# Reshaping a nanobody for a Desulfovibrio redox protein, swap by swap

The target is a redox-active protein from Desulfovibrio, and the sequence shown may be one domain of it.

Target sequence: MDAHQETDRRIAEMVRACYWDRDINCARTTLYCMSRLFDLPLDPQLDRAAIGLNGAGRMGCQCGLLEGALLFLGIHASFLGKTEKEVCAVCGRYTAAFQKHFGGIDCRVLRPGGFQKSDPPHLCEGLTVEAVRLLHDFVAALR

The binder is a nanobody, a single antibody domain that reaches its target mainly through three loops, CDR1 to CDR3. Its residues are numbered sequentially along the chain.

Starting binder sequence: QVQLQESGGGLVQAGGSLRLSCAASGNTSGIIQMGWYRQAPGKEREFVAAIFNFGGTHYADSVKGRFTISRDNAKNTVYLQMNSLKPEDTAVYYCASFGVSYWGQGTQVTVSS

Here is the predicted structure of the unmutated complex.
């Protein structure tokens, strides 16, 4: 198993546990996974702050996979000594990559038919694995 | 551009089985996950099943244990095996992609009592 396949398997296992064992949202799952992958412990206050970042309180707006990524990038890039302008530029580049990869940034665009009451819990599990991998590769390539 | 094409619909007696297929063609590089939705006359379109690149599957509660979604990655094709069909499963079944959202034209499934 090569390093890419091992990373994918590890991400899938963490996402599965976050959704089905801990029942936390996509933004919190993103933060957890990235914290583990980069050994960057995150303040519990940040985890609480991300509770509402699930398409803006489930309104189908900006995706928690993106919101969680921007939170992580803000912390990580600042830890690396980047200025506020540099951090914003990094976040902008990631948002562009996210949009190119997924075709949009809002939950209602990423899910066929938007949010529907028939949707099962954690329908975004597979999108989450892909998004965490995208963010992982993006952060690994930062200078 | 991506085209999603469903096949396998038809008329079946209650308790019977059908297998739906959804083939993706065109520039499929942006297709991450695919699933099935259905719409009965006078009702809202509802989720049925989805399958993701890492083998994860999701089902509506109303079809769990009766329907099975699967995928052939080499053919970019997703299948929905529908067993123990009930009249309330009667609907137009649509295949759709997650992420880059494309929809098929739909295939009719009719379950007679």
């Amino acid at each position: 198993m090569d390093a890419h396949q091992e990373t994918d398997r590890r991400i899938a296992e963490m996402v599965r546990a976050c959704y089905w064992d801990r029942d936390i949202n996509c933004a919190r799952t993103t933060l957890y996974c990235m914290s583990r992958l980069f050994d960057l412990p995150l303040d519990p206050q940040l985890d609480r702050a991300a509770i509402g970042l699930n398409g803006a309180g489930r309104m189908g707006c900006q995706c928690g996979l993106l919101e969680g990524a921007l939170l992580f990038l803000g912390i990580h890039a600042s830890f690396l000594g980047k200025t506020e302008k540099e951090v914003c530029a990094v976040c902008g580049r990631y948002t562009a990559a996210f949009q190119k990869h997924f075709g949009g940034i809002d939950c209602r665009v990423l899910r066929p038919g938007g949010f529907q009451k028939s949707d099962p819990p954690h329908l975004c599990e597979g999108l989450t694995v892909e998004a965490v991998r995208l963010l992982h590769d993006f952060v690994a390539a930062l200078r | 551009q991506v085209q999603l094409q469903e096949s396998g619909g038809g008329l079946v007696q209650a308790g019977g089985s059908l297998r739906l297929s959804c083939a993706a063609s065109g520039n499929t590089s942006g297709i991450i996950q695919m699933g099935w939705y259905r719409q009965a006359p006078g009702k809202e379109r509802e989720f049925v099943a989805a399958i993701f690149n890492f083998g994860g599957t999701h089902y509506a509660d109303s079809v769990k244990g009766r329907f099975t979604i699967s995928r052939d990655n080499a053919k970019n094709t997703v299948y929905l095996q529908m067993n123990s069909l009930k009249p309330e499963d009667t609907a137009v079944y649509y295949c759709a992609s997650f992420g880059v959202s494309y929809w098929g034209q739909g295939t009719q499934v009719t379950v007679s009592s």

The site combines helices and loops. Target residues F102, L110, L123 and L127 offer greasy surface, P112 lies in a loop beside them, and E125 and E130 add negative charge. In the starting model, the binder's CDR3 lies along this surface. Its G99 and V100 pair backbone to backbone with target L110 and F102, while F98 rests on P112, L123 and L127. CDR1 and CDR2 cover the helix around G126 and E130.

No laboratory test was run: the structures and the effects on binding are all a model's predictions. Each variant was compared with the template, the best design so far, and its swaps were kept only if it was predicted to bind better.

## 1. G99->N and V100->K

Both swaps were in CDR3. The binder's G99 paired through its backbone with target L110, and V100 did the same with F102.

G99->N with V100->K / the target: strongly unfavorable, by prediction. The template was unchanged. The model gave no trustworthy placement for N99 or K100. One likely reason is that glycine has no side chain, so asparagine added bulk at a tight backbone contact, but the two swaps cannot be separated.

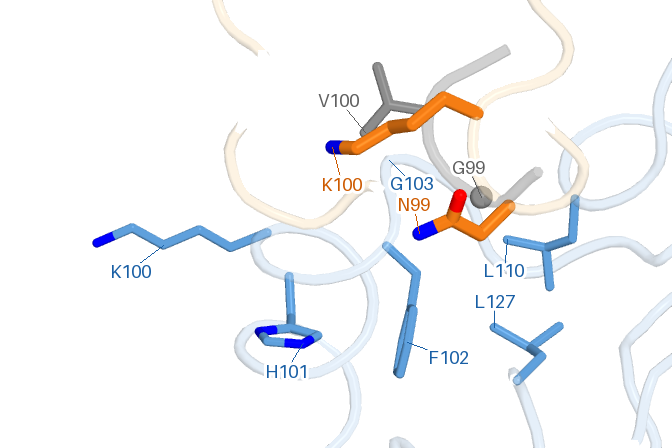
G99->N and V100->K beside target residues F102, L110 and L127, with the old side chains in gray, the new ones in orange and the target in blue. Dashes in these pictures mark polar contacts in a single prediction; the text goes by what most predictions agree on, which may be fewer bonds.

## 2. I32->V and G56->R

In CDR1, I32 sat against target F102, L127 and E130. In CDR2, G56 had no steady contact.

Binding to the target was what was examined for this variant, and the predicted result was rough parity with the template, which stayed as it was. V32 kept all three contacts, as expected of a slightly smaller greasy side chain. R56 formed a salt bridge with target E125 but also sat near R16, a like charge. Elsewhere, N53 lost its hydrogen bond to E130.

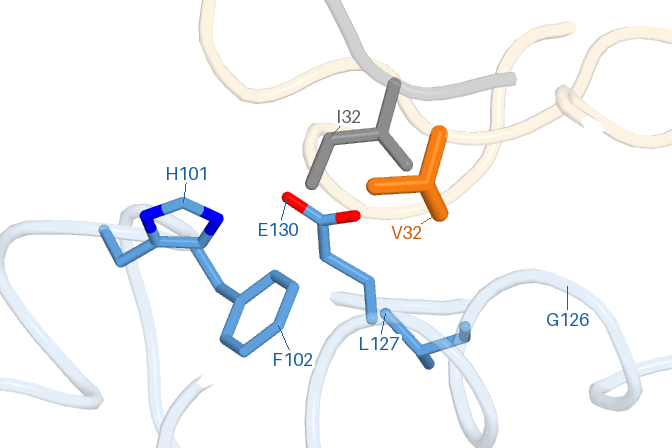
I32->V near target residues F102, L127 and E130.

## 3. G56->R and F98->W

G56 again started without a steady contact. F98, in CDR3, packed on target P112, L123 and L127.

By the model's reckoning, this variant was a stronger binder than the template, and both swaps were carried forward. R56 made the same salt bridge with E125, again close to R16. W98 kept F98's contacts and added R111, plausibly because its aromatic surface is larger. G56->R had also appeared in the previous variant, which showed no clear gain, so F98->W is the likelier contributor, though it was not tested alone.

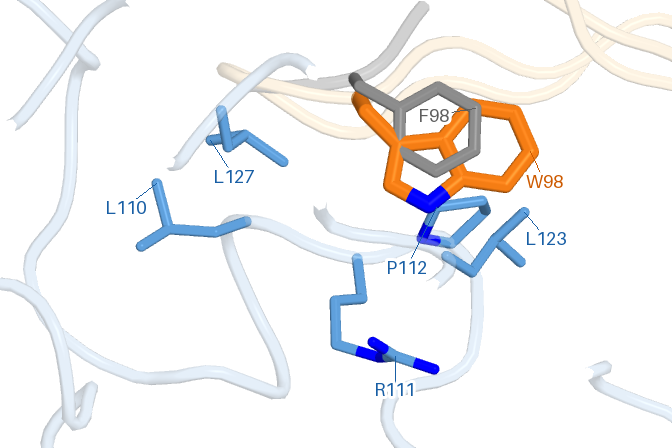
F98->W near target residues R111, P112, L123 and L127.

## 4. T28->I

T28, in CDR1, had no steady contact with the target.

Applied to the template, T28->I was predicted to disfavor binding, and it was dropped. The model did not place I28 with confidence, so the contacts do not explain the loss.

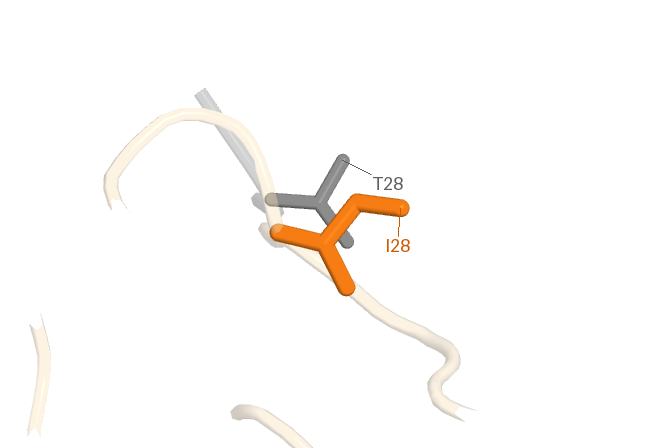
T28->I in CDR1, with no target residue close enough to be drawn.

## 5. F52->H and G99->A

F52, in CDR2, packed on target E125 and G126. G99 still paired with L110 through its backbone.

This variant was predicted to lose a great deal of affinity for the target, so the template stood. Neither new residue had a dependable position. Even alanine adds a side chain where glycine had none, which may have mattered, but F52->H could equally be to blame.

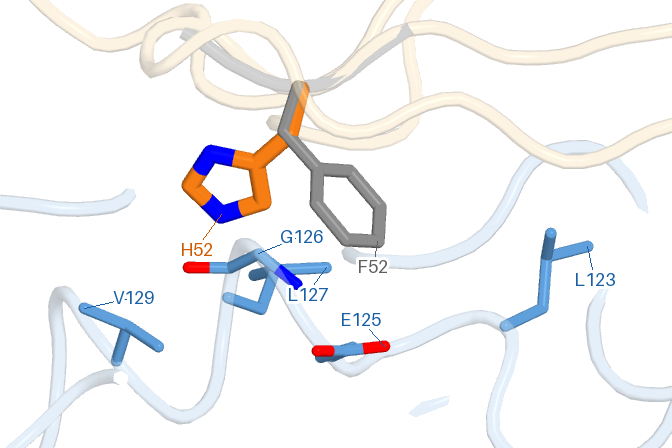
F52->H near target residues E125 and G126, with the variant laid onto the earlier design's pose.

## 6. R56->P and S101->Y

R56 held its salt bridge with target E125. S101, in CDR3, paired backbone to backbone with V109.

R56->P with S101->Y / the target: strongly unfavorable, the model predicted. Neither swap was kept. The interface was not modelled with confidence, but proline cannot carry arginine's positive charge, so the link to E125 would be expected to go. Tyrosine is also far bulkier than serine, and the variant does not show which change did more harm.

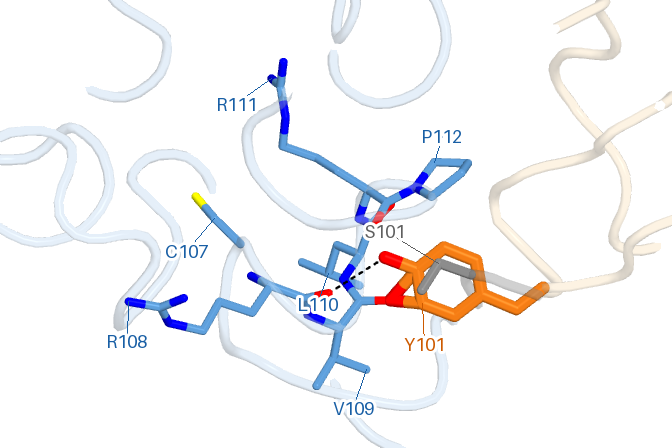
S101->Y near target residues V109, R111 and P112.

## 7. I32->V and F52->D

I32 touched target F102, G126, L127 and E130. F52 lay against E125 and G126.

Binding to the target was what was examined here, and the predicted result was a large gain over the template, which took on both swaps. V32 kept every contact of I32, while D52 kept only G126. Since I32->V had changed little when paired with G56->R, F52->D is the likelier source, though this is not proven. The contacts do not explain the size of the gain.

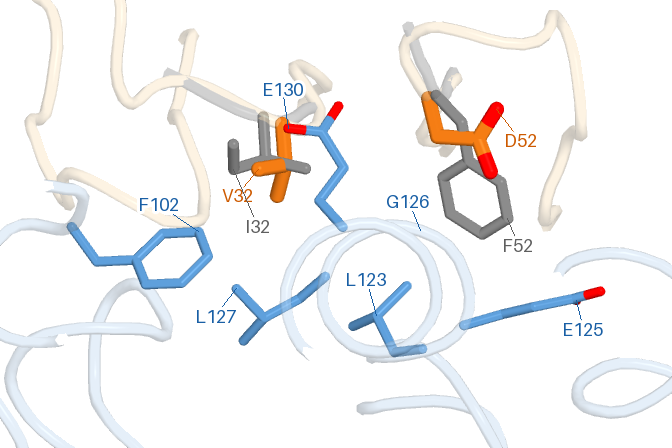
I32->V and F52->D near target residues F102, G126, L127 and E130.

## 8. T28->I and G30->Q

T28 still touched nothing on the target. G30, also in CDR1, only grazed H101 and F102.

By the model's reckoning, this variant was a stronger binder than the template, and both swaps were carried forward. The side chain of Q30 made a hydrogen bond to the backbone of target K100 and packed on F102. I28 still had no steady contact. The new polar link probably helped, although G30->Q was never tried without T28->I.

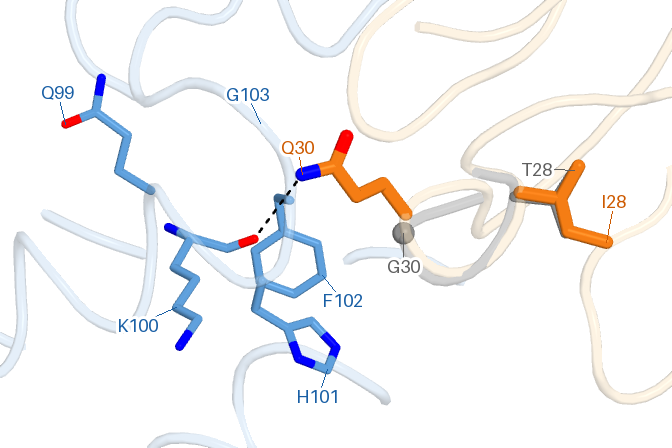
G30->Q and T28->I near target residues K100, H101 and F102.

## 9. S101->N

S101 paired with target V109 through its backbone, made a side-chain hydrogen bond to V109's backbone, and packed on R111 and P112.

Applied to the template, S101->N was predicted to disfavor binding, and it was not kept. On paper, N101 looked well connected: it kept the backbone pairing and the packing, and its side chain made hydrogen bonds to the backbones of R108 and R111. Asparagine's extra size may have cost more than these bonds returned, but the contacts alone do not show it.

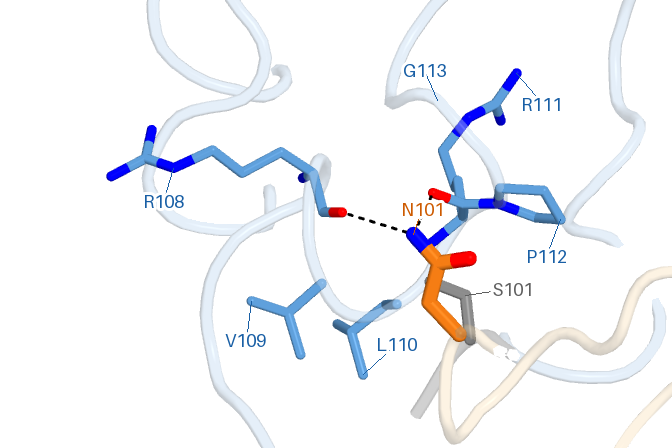
S101->N near target residues R108, V109, R111 and P112.

## 10. A50->S and G99->F

A50, in CDR2, came only marginally near target L123. G99 kept its backbone pairing with L110.

This variant was predicted to lose much of its affinity for the target, and the template was unchanged. The model settled on no reliable placement for either residue. Phenylalanine puts a large ring where glycine had no side chain, a plausible source of crowding, though A50->S came with it.

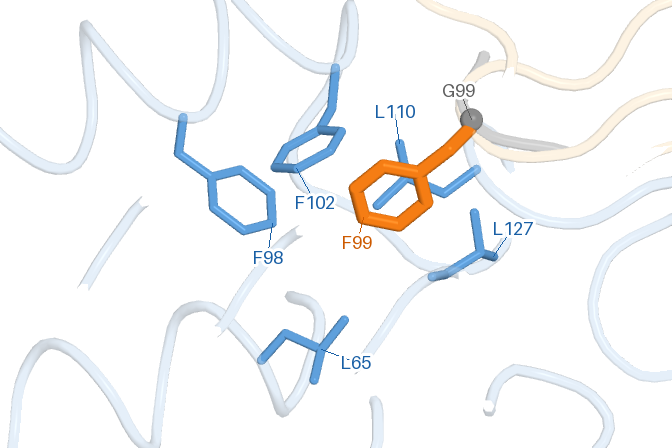
G99->F near target residues F102, L110 and L127.

## 11. A96->I and W98->M

Both residues were in CDR3. A96 packed on target P112, and W98 on R111, P112 and L123.

A96->I with W98->M / the target: strongly unfavorable, according to the model. The template kept A96 and W98. The listed contacts survived, and M98 even added C124, so contact loss is not the explanation. Methionine lacks an aromatic ring, which may matter beside R111 and P112, but the extra bulk of I96 could also have contributed.

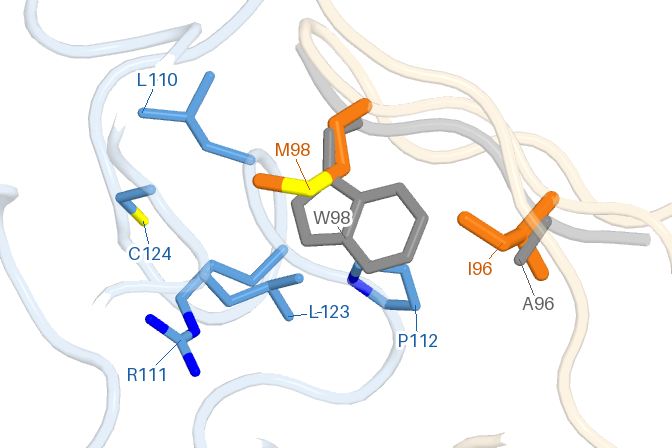
W98->M and A96->I near target residues R111, P112, L123 and C124.

## 12. F54->G

F54, in CDR2, made only faint contact with target E130.

Binding to the target was what was examined for F54->G, and the predicted result was a gain over the template, which now carried G54. The new residue touched nothing. A large greasy ring beside a charged glutamate was probably a poor match, so little was lost with it.

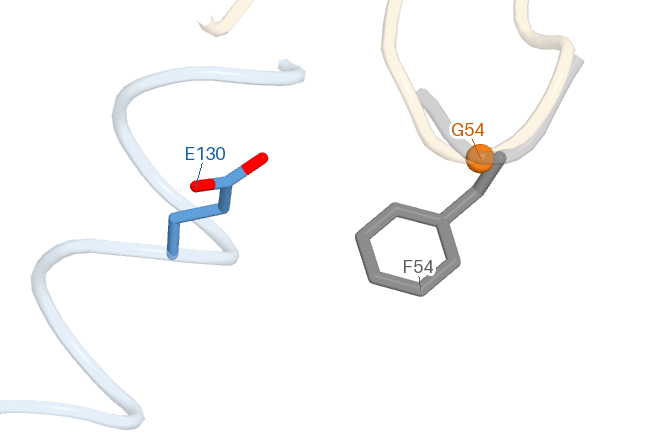
F54->G near target residue E130.

## 13. R56->K and G99->N

R56 now packed on target E125 and V129. G99 paired with L110 as before.

By the model's reckoning, this variant was a much weaker binder than the template, and neither swap was kept. K56 only brushed E125. N99 kept the backbone pairing and gained packing on F102, while Q30 lost its own packing there. Crowding by a side chain at position 99 is a reasonable inference, but the weakened contact at 56 may have added to the loss.

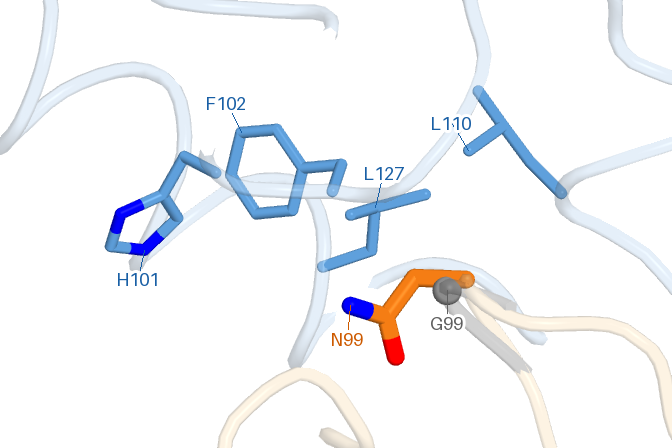
G99->N near target residues F102, L110 and L127.

## 14. Q30->E and D52->H

The side chain of Q30 held the backbone of target K100, and Q30 also packed on F102. D52 packed on G126.

Applied to the template, this pair was predicted to disfavor binding strongly, and it was dropped. E30 lost both of its predecessor's contacts. H52 kept G126 and gained a hydrogen bond to E130, while N53 lost its own bond to E130. The lost CDR1 contacts probably hurt, but the share due to D52->H is unknown.

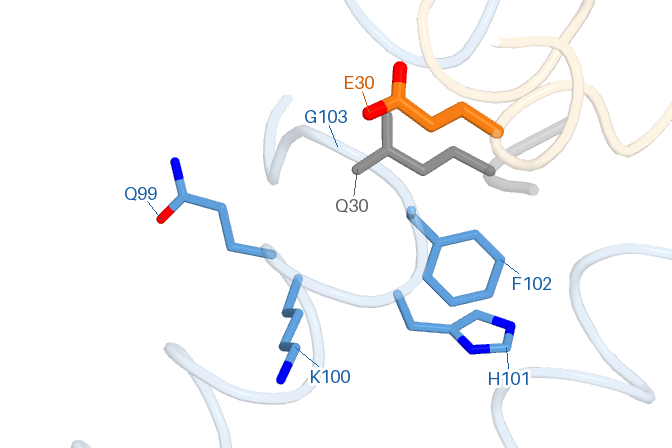
Q30->E near target residues K100, H101 and F102.

## 15. S29->A

S29, in CDR1, had no steady contact with the target.

The S29->A variant was predicted to keep roughly the affinity of the template, which was left as it was. A29 touched nothing either, so a small change in size and polarity had little to act on.

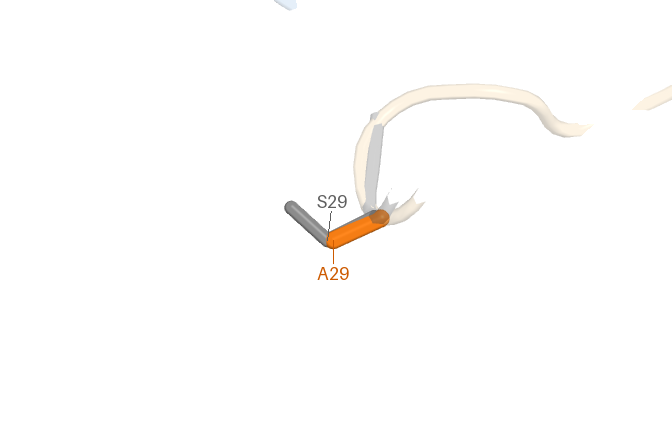
S29->A in CDR1, with no target residue close enough to be drawn.

## 16. S29->T and A50->P

S29 was still free of the target, and A50 lay at the edge of contact with L123.

S29->T with A50->P / the target: strongly unfavorable, as predicted. The template was unchanged. P50 lost the faint touch on L123, F47 no longer packed on S118, and R56 moved from E125 to A12. Proline stiffens the backbone, which may have disturbed CDR2, although S29->T was not tested separately.

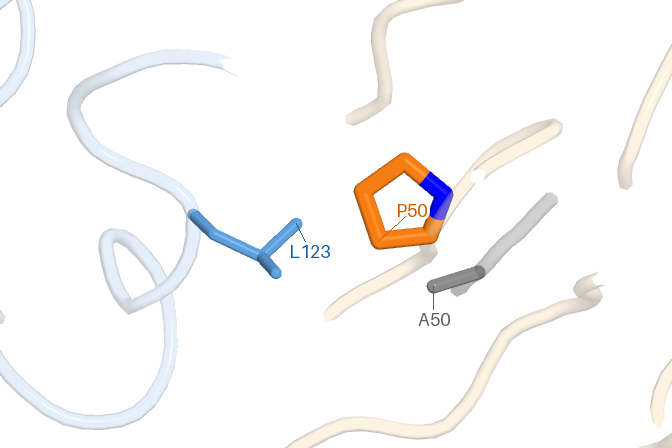
A50->P near target residue L123.

## 17. S97->N and G99->L

Both residues were in CDR3. S97 only skimmed target P112, and G99 paired with L110 through its backbone.

Binding to the target was what was examined here, and the predicted result was a large loss relative to the template, which therefore stood. Neither new side chain was placed reliably. Leucine again adds bulk where glycine had none, a likely but unisolated cause.

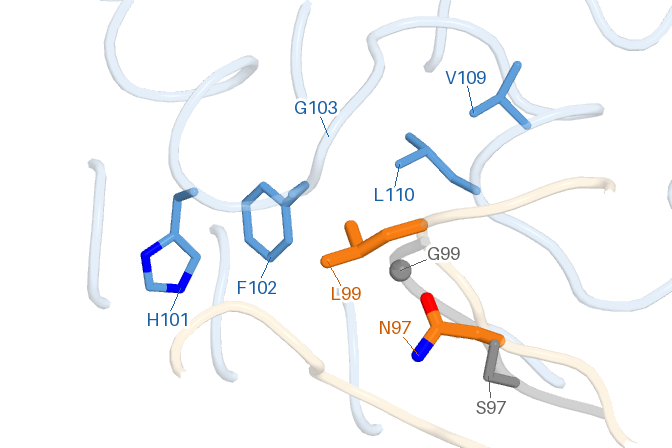
G99->L and S97->N near target residues F102, V109 and L110.

## The final design

The best design overall was the template from the F54->G variant. It carries T28->I, G30->Q, I32->V, F52->D, F54->G, G56->R and F98->W, and is predicted to bind far better than the starting nanobody.

Final binder sequence: QVQLQESGGGLVQAGGSLRLSCAASGNISQIVQMGWYRQAPGKEREFVAAIDNGGRTHYADSVKGRFTISRDNAKNTVYLQMNSLKPEDTAVYYCASWGVSYWGQGTQVTVSS

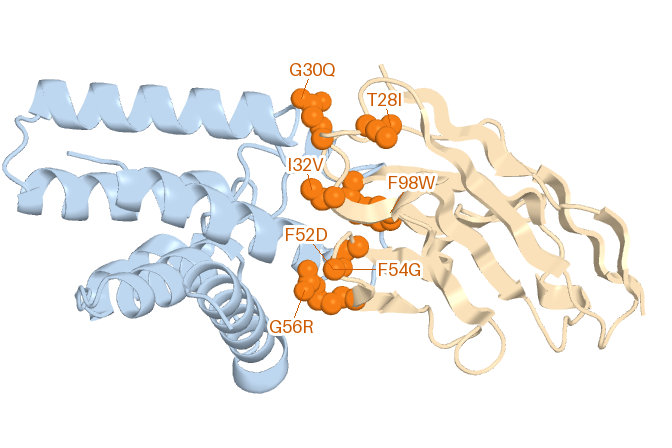
The whole final complex, with the target in pale blue, the binder in pale orange and the side chains that differ from the start as orange spheres.

## What this target wants from a binder

The predictions favor a CDR3 that lies close along the target, with the backbones of G99, V100 and S101 pairing with L110, F102 and V109. Position 99 should stay glycine: asparagine, alanine, phenylalanine and leucine all came out far worse, though always alongside another swap. Serine is favored at 101, where asparagine alone was worse. At 98, a broad aromatic side chain suits R111, P112 and L123, and tryptophan is the best supported choice.

In CDR1, position 32 wants a greasy side chain against F102 and L127, and valine serves about as well as isoleucine. Position 30 favors glutamine, which is polar but uncharged and reaches K100's backbone. T28->I needs caution: it was worse alone and appeared in a better design only together with G30->Q.

In CDR2, aspartate is favored at 52 and glycine at 54, where a large ring gained little beside E130. Arginine at 56 suits E125, while lysine and proline appeared only in failing pairs. A50 is best left alone, since serine and proline also came in pairs predicted to be far worse.

The broader lesson is to avoid bulk where backbones meet, and not to judge a swap by its contacts alone: several variants kept or gained contacts and were still predicted to bind worse.